# Minibinder variants against a bacterial response regulator transcription factor

The target is a bacterial response regulator transcription factor.

Target sequence: MGKTRILLVDDHQVVLGGIKSALEEYPEFSVVAEARDGREGVKKVLQHKPDIVIMDLSLPDLNGVDATMQIKRAVPNTRVIIFTMYSDREYVISLLKAGISGYVLKEDSISDLVLAVQAVRRGGTYFSTTAPKVWQECGKFLERPGRALDGFDSLTLREREVLQLFAEGCSVKDVASKLHLSPKTVETHKYHIMEKLGACSVVELARIAIRKKLIQA

Starting binder sequence: GPSPEEAEAAYEEYKDAVMMQLLFIVRRAVLGFLDLDPDDDEAEALIGAVKDRMMERFGDAAERHERGLEGVKAAYREVHAQLIDLLEELRAQ

The predicted pose of the binder on its target:
């Protein structure tokens, strides 16, 4: 029965108004408080204990990264969605370690922020598509080293064949033809290889394959 | 302007990066949404199955939307919504 209780933290009144208007279109959401700096944000989170905080990083007095850390320490059940203009790597790493539930860039649409709130209220997470390499790189950084050394030894024989053909400049279509696989199956192999090797492009895959081949030869 | 080959490579690179972001999100979403133990073998199997399904859904969606950055973003939004619906169905079971 209860509405999802949301607190907004941003030092720009126009931004607060825009977020509030978008969220109020949904009867399941309630904006219970607003704050215009980080210390006020932390204080109001402690007071209201909202389900979700939408937090800007660029705040006067106490920045949004430090405010988030204080909130997660003091009110761990409050889920934090970052809504900011910035995607600096150091901030992203600190925030992931602090346990944020979402990261949305202000250059994305307001509908992405609404989707983030909807996902997070249901127990999930949401991360912006604007900086996908930042998220993948941060994920590799946060993985345990012993599990994710280079990942090459974890490739299946079929994955090694697919990787080799990409390294030789074959397209998905060429690989599919040569290995008698569907293009969809080849793409699935490509993404599994990318996950195992920590790559997000075929150019990166080719570079890894060439380097490994030279080392083994 | 870029050659047709350079434009296609840039589109594919962007699409691949968004797919990898989706796969990163799937793991966190499955564990958090269903309150699963990350060390549980059944949780890992479920994550893999959801990843494979979302890969297929994203590929199909990307083909249906306009070619370019906006189409890839639209496909991502569509599939992300489907992920949440799937997780709600699984939680209800």
């Amino acid at each position: 029965m209860g509405k999802t209780r949301i607190l907004l933290v941003d030092d720009h009144q126009v931004v607060l108004g825009g977020i509030k208007s978008a969220l109020e279109e949904y009867p399941e959401f309630s904006v219970v408080a607003e704050a215009r700096d980080g210390r006020e944000g932390v204080k109001k989170v402690l007071q209201h204990k909202p389900d979700i905080v939408i937090m800007d990083l660029s705040l006067p007095d106490l920045n949004g990264v430090d405010a988030t850390m204080q909130i997660k320490r003091a009110v761990p059940n409050t889920r934090v969605i970052i809504f900011t203009m910035y995607s600096d790597r150091e901030y992203v790493i600190s925030l992931l370690k602090a346990g944020i539930s979402g990261y949305v860039l202000k250059e994305d649409s307001i509908s992405d922020l609404v989707l983030a709130v909807q996902a997070v209220r249901r127990g999930g997470t949401y991360f912006s598509t604007t900086a996908p390499k930042v998220w993948q790189e941060c994920g590799k950084f946060l993985e345990r080293p012993g599990r994710a050394l280079d990942g090459f030894d974890s490739l299946t024989l079929r994955e090694r064949e697919v990787l080799q053909l990409f390294a030789e400049g074959c397209s998905v279509k060429d690989v599919a033809s040569k290995l008698h696989l569907s293009p969809k199956t080849v793409e699935t192999h490509k993404y599994h290889i990318m996950e195992k090797l920590g790559a997000c492009s075929v150019v990166e895959l080719a570079r890894i394959a060439i380097r490994k081949k030279l080392i083994q030869a | 302007g870029p050659s047709p080959e350079e434009a296609e490579a840039a589109y594919e690179e962007y699409k691949d990066a968004v797919m990898m972001q989706l796969l990163f999100i799937v793991r966190r979403a499955v564990l958090g949404f269903l309150d699963l133990d990350p060390d549980d073998d059944e949780a890992e199997a479920l994550i893999g199955a959801v990843k494979d399904r979302m890969m297929e859904r994203f590929g199909d969606a990307a083909e249906r939307h306009e070619r370019g950055l906006e189409g890839v973003k639209a496909a991502y939004r569509e599939v992300h919504a489907q992920l949440i619906d799937l997780l709600e169905e699984l939680r209800a079971q």

All structures and changes in binding described here are predicted by a computational model rather than measured.

## 1. Positions 13, 14 and 23

The binder receives tyrosine in place of Glu13, glutamate in place of Tyr14 and phenylalanine in place of Leu23. The variant scores far below the starting design.

Originally, these first-helix residues meet the target at separate points: Glu13 rests on target Ser201, Tyr14 grazes target Thr129 and Leu23 lies against target Glu195. The model cannot place the variant reliably, so the loss cannot be traced to one mutation.

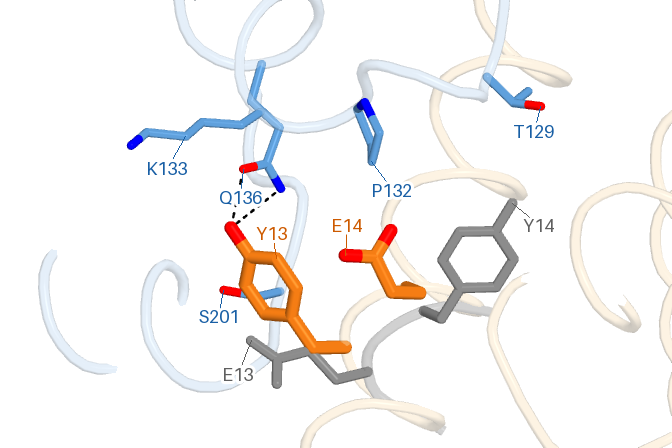
Tyrosine in place of Glu13 and glutamate in place of Tyr14, with old side chains gray, new ones orange and target residues, including Thr129 and Ser201, blue. Each close-up shows one of several predicted models, with close polar atoms joined by dashes; a bond that most other predictions lack is treated as absent in the text.

## 2. Positions 21, 24 and 33

Leucine in place of Gln21, tryptophan in place of Phe24 and methionine in place of Phe33 give a large predicted gain over the start.

Gln21 hydrogen-bonds to the target backbone at Phe127 and Ser128. Leucine gives up those bonds and nestles among target Thr129, Pro132 and Trp135. Where Phe24 meets only target Gly139, tryptophan also reaches Phe127, Trp135 and Gln136. Position 33 shifts from target Arg122 and Gly123 to Gly123 and Gly124, and binder Tyr14 gains a hydrogen bond to target Thr129.

Fuller coverage of a largely nonpolar patch probably explains the gain, though no mutation is tested alone. All three are carried forward.

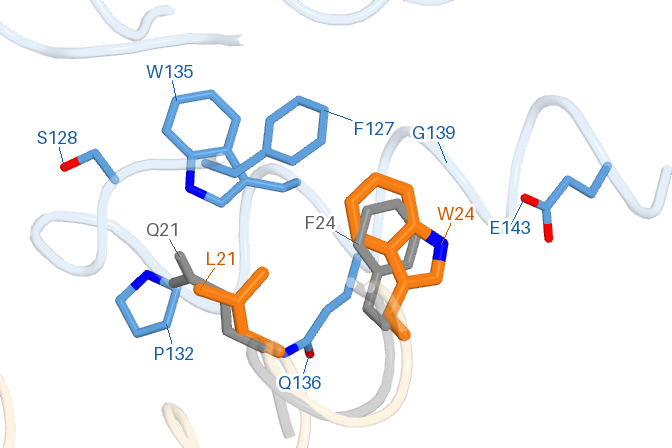
Leucine in place of Gln21 and tryptophan in place of Phe24, near target Phe127, Pro132 and Trp135.

## 3. Positions 19, 23 and 80

With phenylalanine in place of both Met19 and Leu23, and serine in place of His80, the binder ranks far lower than the best design so far.

Met19 and Leu23 normally touch target Tyr191 and Glu195, respectively. His80, on the third helix, lies against target Tyr126 and hydrogen-bonds to the backbone of target Thr125. Serine is probably too short to do either, and the rings may crowd the interface, but there is no dependable predicted complex to check.

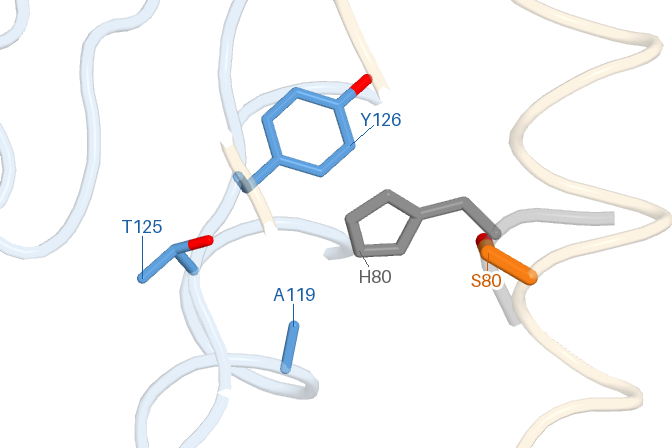
Serine in place of His80, overlaid on the earlier pose beside target Thr125 and Tyr126.

## 4. Positions 33, 52 and 88

This variant has arginine in place of Met33, glutamate in place of Asp52 and tryptophan in place of Glu88. The predicted loss is large.

Arg33 adds a hydrogen bond to the backbone of target Arg122, and Glu52 preserves aspartate's bond to target His192. However, Trp88 finds no stable contact, and target Arg122 loses both its salt bridge with Glu88 and its backbone hydrogen bond with binder Arg91. These losses may outweigh the new bond.

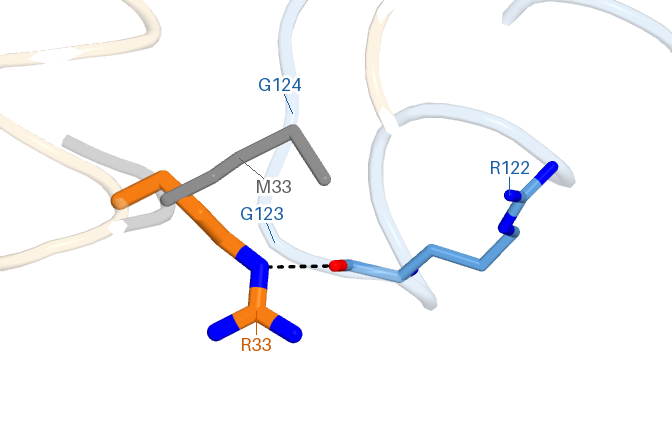
Arginine in place of Met33, near target Arg122, Gly123 and Gly124.

## 5. Positions 13, 17 and 84

Glycine in place of Glu13, serine in place of Ala17 and lysine in place of Ile84 leave the binder far behind in the prediction.

Gly13 loses the contact with target Ser201, while Ser17 stays on target Pro132 and adds a hydrogen bond to the target backbone at Cys200. Ile84 covers target Ala119 and Arg122, but lysine meets only the arginine, which loses its bonds to binder Glu88 and Arg91. Charge repulsion is a plausible cause, and glycine may also loosen the first helix.

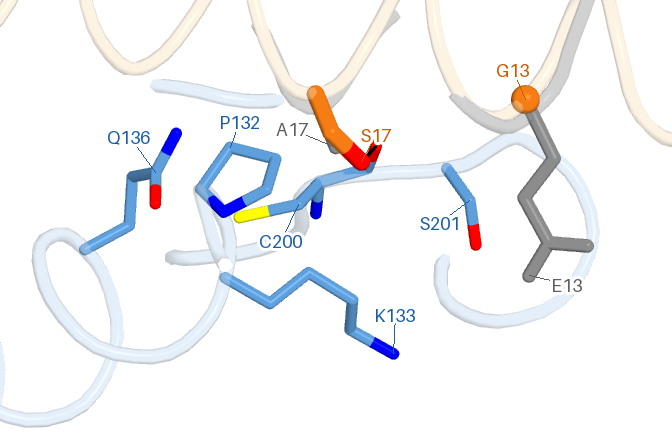
Serine in place of Ala17 and glycine in place of Glu13, near target Pro132, Cys200 and Ser201.

## 6. Position 77

Proline in place of Arg77 makes the design much less likely to bind, by the model.

Arg77 forms a salt bridge with target Asp112 and leans on target Leu115. Proline has no charge and lacks the backbone amide hydrogen that a helix needs. The variant has no reliable placement, which could reflect the missing contacts, a distorted third helix or both.

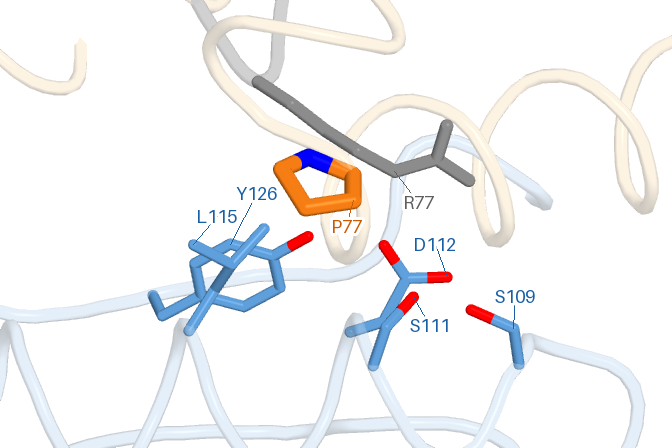
Proline in place of Arg77, overlaid on the earlier pose beside target Asp112 and Leu115.

## 7. Positions 17, 24 and 80

Here the mutations are glutamine in place of Ala17, phenylalanine in place of Trp24 and serine in place of His80. The variant scores far below the best design so far.

Gln17 keeps target Pro132 and gains a backbone hydrogen bond with target Gln136. The smaller ring at 24 no longer reaches target Trp135 or Gln136, and Ser80 retains none of histidine's contacts. Binder Tyr14 also loses its bond to target Thr129. A new salt bridge between binder Asp39 and target Arg144 apparently cannot compensate.

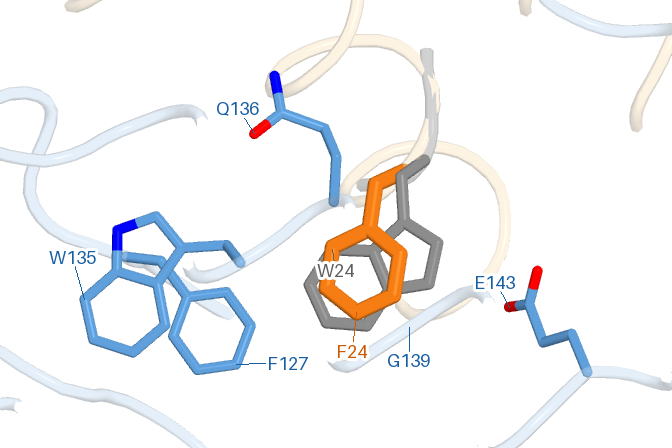
Phenylalanine in place of Trp24, near target Phe127, Trp135, Gln136 and Gly139.

## 8. Positions 20, 73 and 91

Tyrosine in place of Met20, glutamate in place of Lys73 and methionine in place of Arg91 bring a large predicted loss.

Met20 fits against target Met194, Glu195 and Cys200, where a rigid ring may be hard to accommodate. Lys73 only brushes target Thr129 and Thr130, while Arg91 donates a hydrogen bond to the target backbone that methionine's side chain cannot. The variant's binding geometry is uncertain, so the cause stays open.

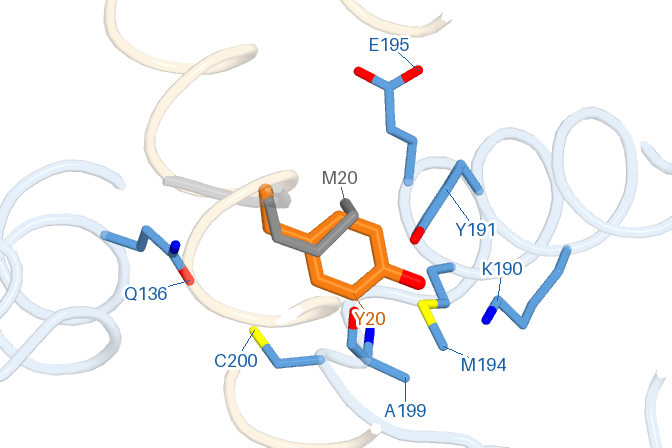
Tyrosine in place of Met20, overlaid on the earlier pose beside target Met194, Glu195 and Cys200.

## 9. Position 88

With only tryptophan in place of Glu88, the binder ranks lower than the best design so far.

Glu88 both lies against target Arg122 and pairs with its charge. Tryptophan keeps the contact but forfeits the salt bridge, seemingly a poor exchange in this sequence.

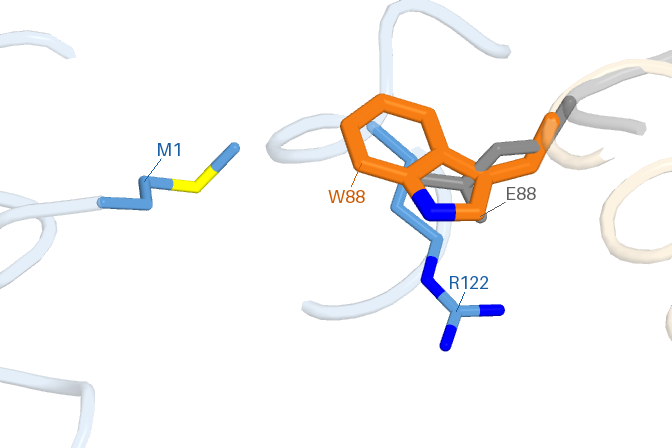
Tryptophan in place of Glu88, with target Met1 and Arg122.

## 10. Positions 13 and 29

The next variant carries glutamine in place of Glu13 and aspartate in place of Ala29. It comes out ahead in the prediction.

Ala29 has no lasting contact, whereas aspartate reaches the target loop at Gly124 and Thr125 and hydrogen-bonds to the threonine's backbone and side chain. A short carboxylate suits such closely spaced donors. Gln13 merely skims target Cys200 and Ser201, and binder Ala17 gains contact with target Lys133. The contacts point to Asp29, but its effect is not isolated. Both mutations are kept.

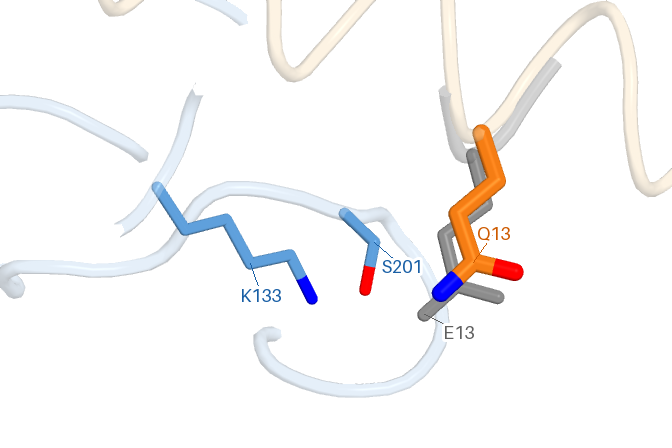
Glutamine in place of Glu13, near target Lys133 and Ser201.

## 11. Positions 19, 25 and 80

Leucine in place of Met19, methionine in place of Ile25 and tyrosine in place of His80 produce a variant that scores far below the best design so far.

Leu19 retains target Tyr191, and Met25 extends from target Phe127 to Tyr126. Tyr80 keeps histidine's partners and adds target Leu115 and Ala119. Only the contact between binder Ala17 and target Lys133 disappears, so the contacts do not explain so large a loss.

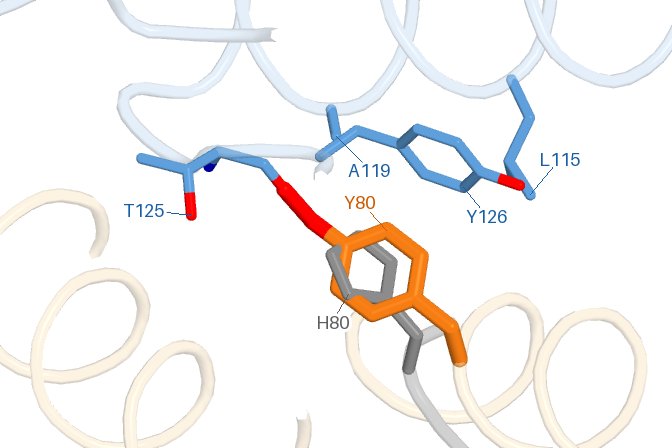
Tyrosine in place of His80, near target Leu115, Ala119, Thr125 and Tyr126.

## 12. Positions 13 and 21

With arginine in place of Gln13 and lysine in place of Leu21, the design is much less likely to bind, by the model.

Arg13 loses glutamine's light contacts. Lys21 touches target Phe127 and Trp135 and bonds to the backbone of Ser128, but abandons target Thr129 and Pro132. Binder Arg28 gains a bond to the target backbone at Ile100, while binder Ala17 leaves target Lys133. Burying a charge in the nonpolar patch probably costs more than the new bonds return.

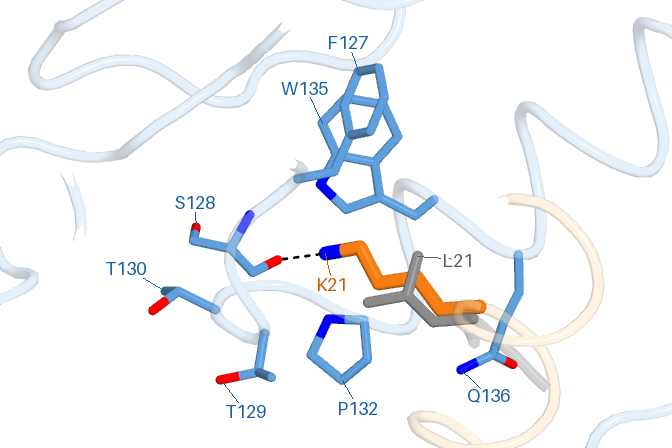
Lysine in place of Leu21, near target Phe127, Ser128, Pro132 and Trp135.

## 13. Position 85

Glutamine in place of Asp85 leaves the prediction essentially unchanged.

A salt bridge with target Arg122 becomes a glancing contact, and binder Leu21 picks up target Phe127. The changes may cancel, or the bridge may matter little with binder Glu88 also available to that arginine. Asp85 stays.

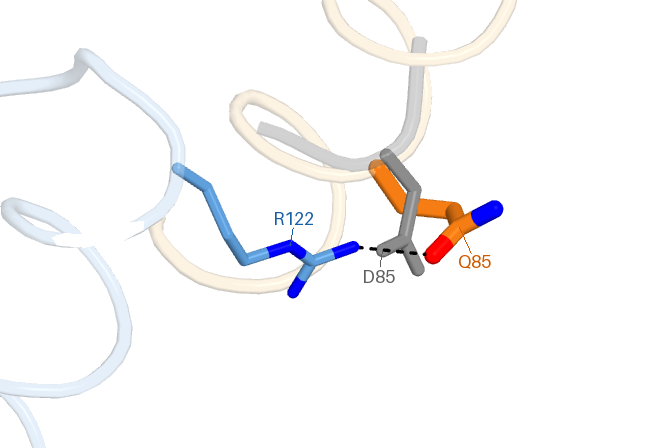
Glutamine in place of Asp85, beside target Arg122.

## 14. Position 88

Tryptophan in place of Glu88 returns, now alongside Gln13 and Asp29. The variant ranks higher than the best design so far and replaces it.

The ring lies against target Arg122, which loses the Glu88 salt bridge and its backbone bond with binder Arg91. Binder Leu21 gains contact with target Phe127.

The same mutation gives a predicted loss in variant 9, so its value depends on the surrounding sequence. Perhaps Asp29 anchors the nearby target loop well enough to make the bridge dispensable, but the contacts do not settle this.

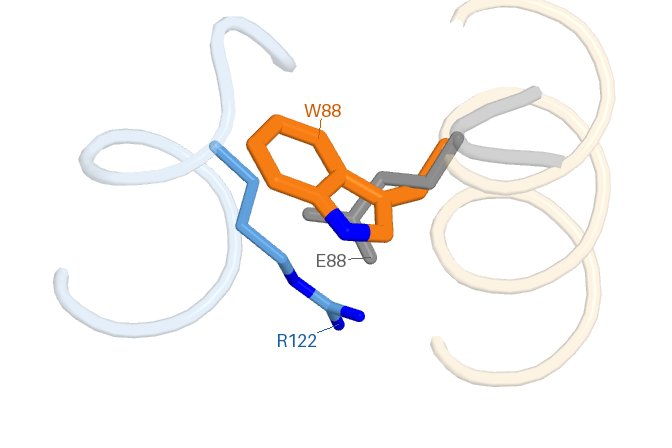
Tryptophan in place of Glu88, beside target Arg122.

## 15. Position 91

Leucine in place of Arg91 causes a large predicted loss.

Arg91, near the binder's C terminus, now only grazes target Arg122, yet the model finds no convincing complex for the variant. So faint a contact does not account for the result.

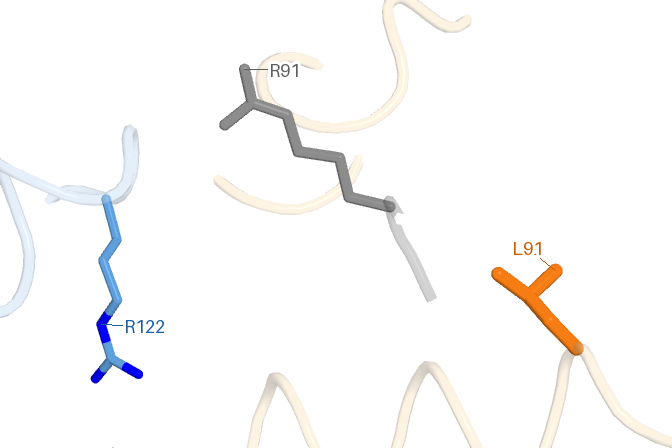
Leucine in place of Arg91, overlaid on the earlier pose beside target Arg122.

## 16. Positions 13 and 29

A variant with isoleucine in place of Gln13 and tyrosine in place of Asp29 comes out far behind in the prediction.

Gln13 has only marginal contacts, while Asp29 holds target Thr125 through hydrogen bonds. A bulky tyrosine is unlikely to reproduce that geometry, although the variant cannot be positioned with confidence and isoleucine may contribute.

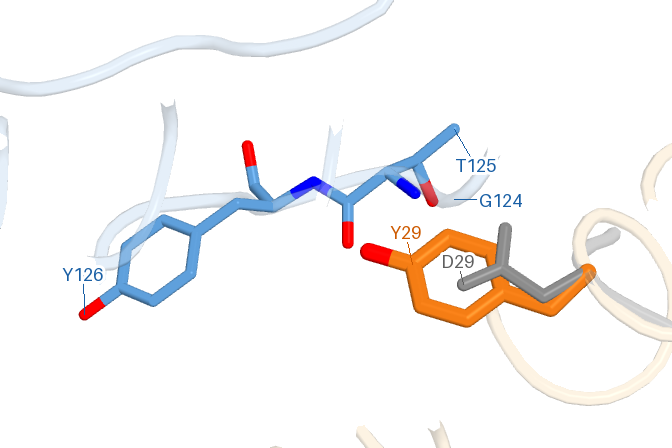
Tyrosine in place of Asp29, overlaid on the earlier pose beside target Gly124 and Thr125.

## 17. Positions 13, 25 and 84

The binder takes leucine in place of Gln13, histidine in place of Ile25 and leucine in place of Ile84. It ranks far lower.

Gln13 is peripheral, but Ile25 sits on target Phe127 and Ile84 on target Ala119 and Arg122. Added polarity at 25 or altered branching at 84 could spoil the fit. Without a trustworthy predicted complex, both remain conjecture.

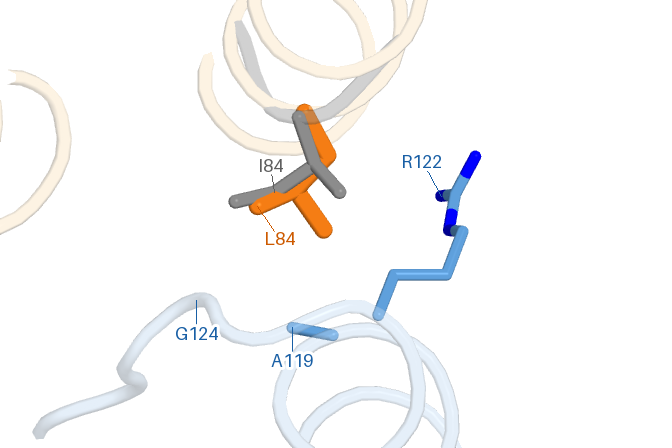
Leucine in place of Ile84, overlaid on the earlier pose beside target Ala119 and Arg122.

## 18. Positions 28, 55 and 80

Asparagine in place of Arg28, with valine in place of both Met55 and His80, gives a large predicted loss.

Arg28 lightly touches target Leu96, Ile100, Thr125 and Phe127. Met55 reaches from the second helix to target Tyr191 and His192, and His80 bonds to the target backbone at Thr125. Valine is short, has no hydrogen-bonding side chain and favors helices only weakly. Any of these traits may matter, but the variant's placement is unresolved.

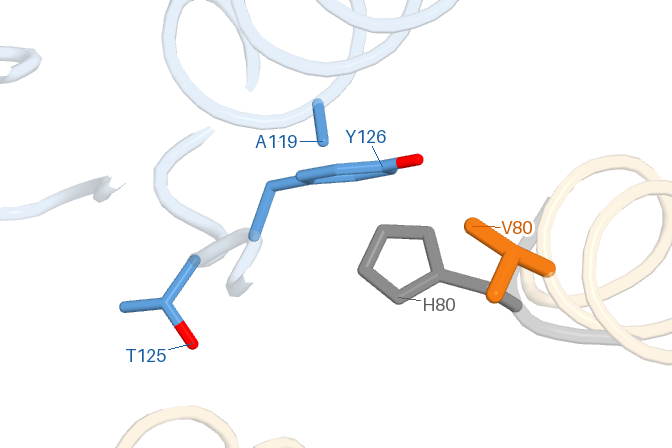
Valine in place of His80, overlaid on the earlier pose beside target Thr125 and Tyr126.

## The final design and what the predictions favor

Variant 14 is the best overall, scoring far above the start with a confidently predicted interface. It carries Leu21, Trp24 and Met33 from variant 2, Gln13 and Asp29 from variant 10, and Trp88.

Final binder sequence: GPSPEEAEAAYEQYKDAVMMLLLWIVRRDVLGMLDLDPDDDEAEALIGAVKDRMMERFGDAAERHERGLEGVKAAYREVHAQLIDLLWELRAQ

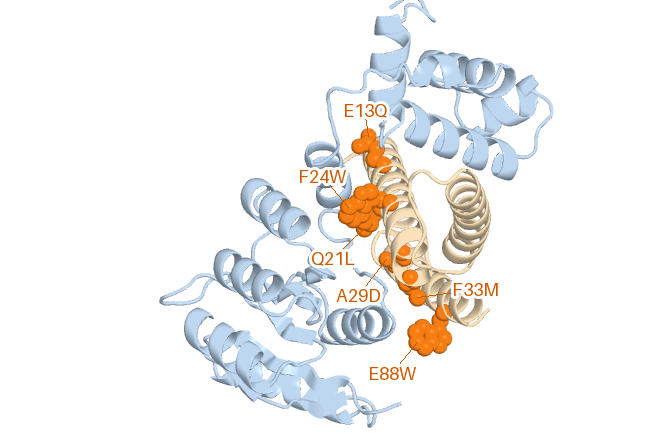
The final complex, with the target pale blue, the binder pale orange and side chains that differ from the start as orange spheres.

On the binder's first helix, the predictions favor nonpolar coverage of target Phe127, Pro132 and Trp135, supplied by leucine at 21, tryptophan at 24 and isoleucine at 25. The target loop from Thr125 to Thr129 suits hydrogen-bonding partners, here binder Tyr14, Asp29, Tyr76 and His80.

Around target Tyr191 and Met194, the higher-ranking designs retain flexible methionines at binder positions 19, 20 and 55. They also keep complementary charges, with binder Asp16, Lys51, Asp60 and Arg77 facing target Lys190, Glu195, Lys184 and Asp112, respectively. Target Arg122 is met by binder Ile84, Asp85 and Trp88, with tryptophan favored only once Gln13 and Asp29 are present.

The predictions disfavor proline at 77 and leucine at 91. More tentatively, because these mutations come in groups, they disfavor lysine at 21 or 84, aromatic rings at 19, 20, 23 or 29, and serine, valine or tyrosine in place of His80.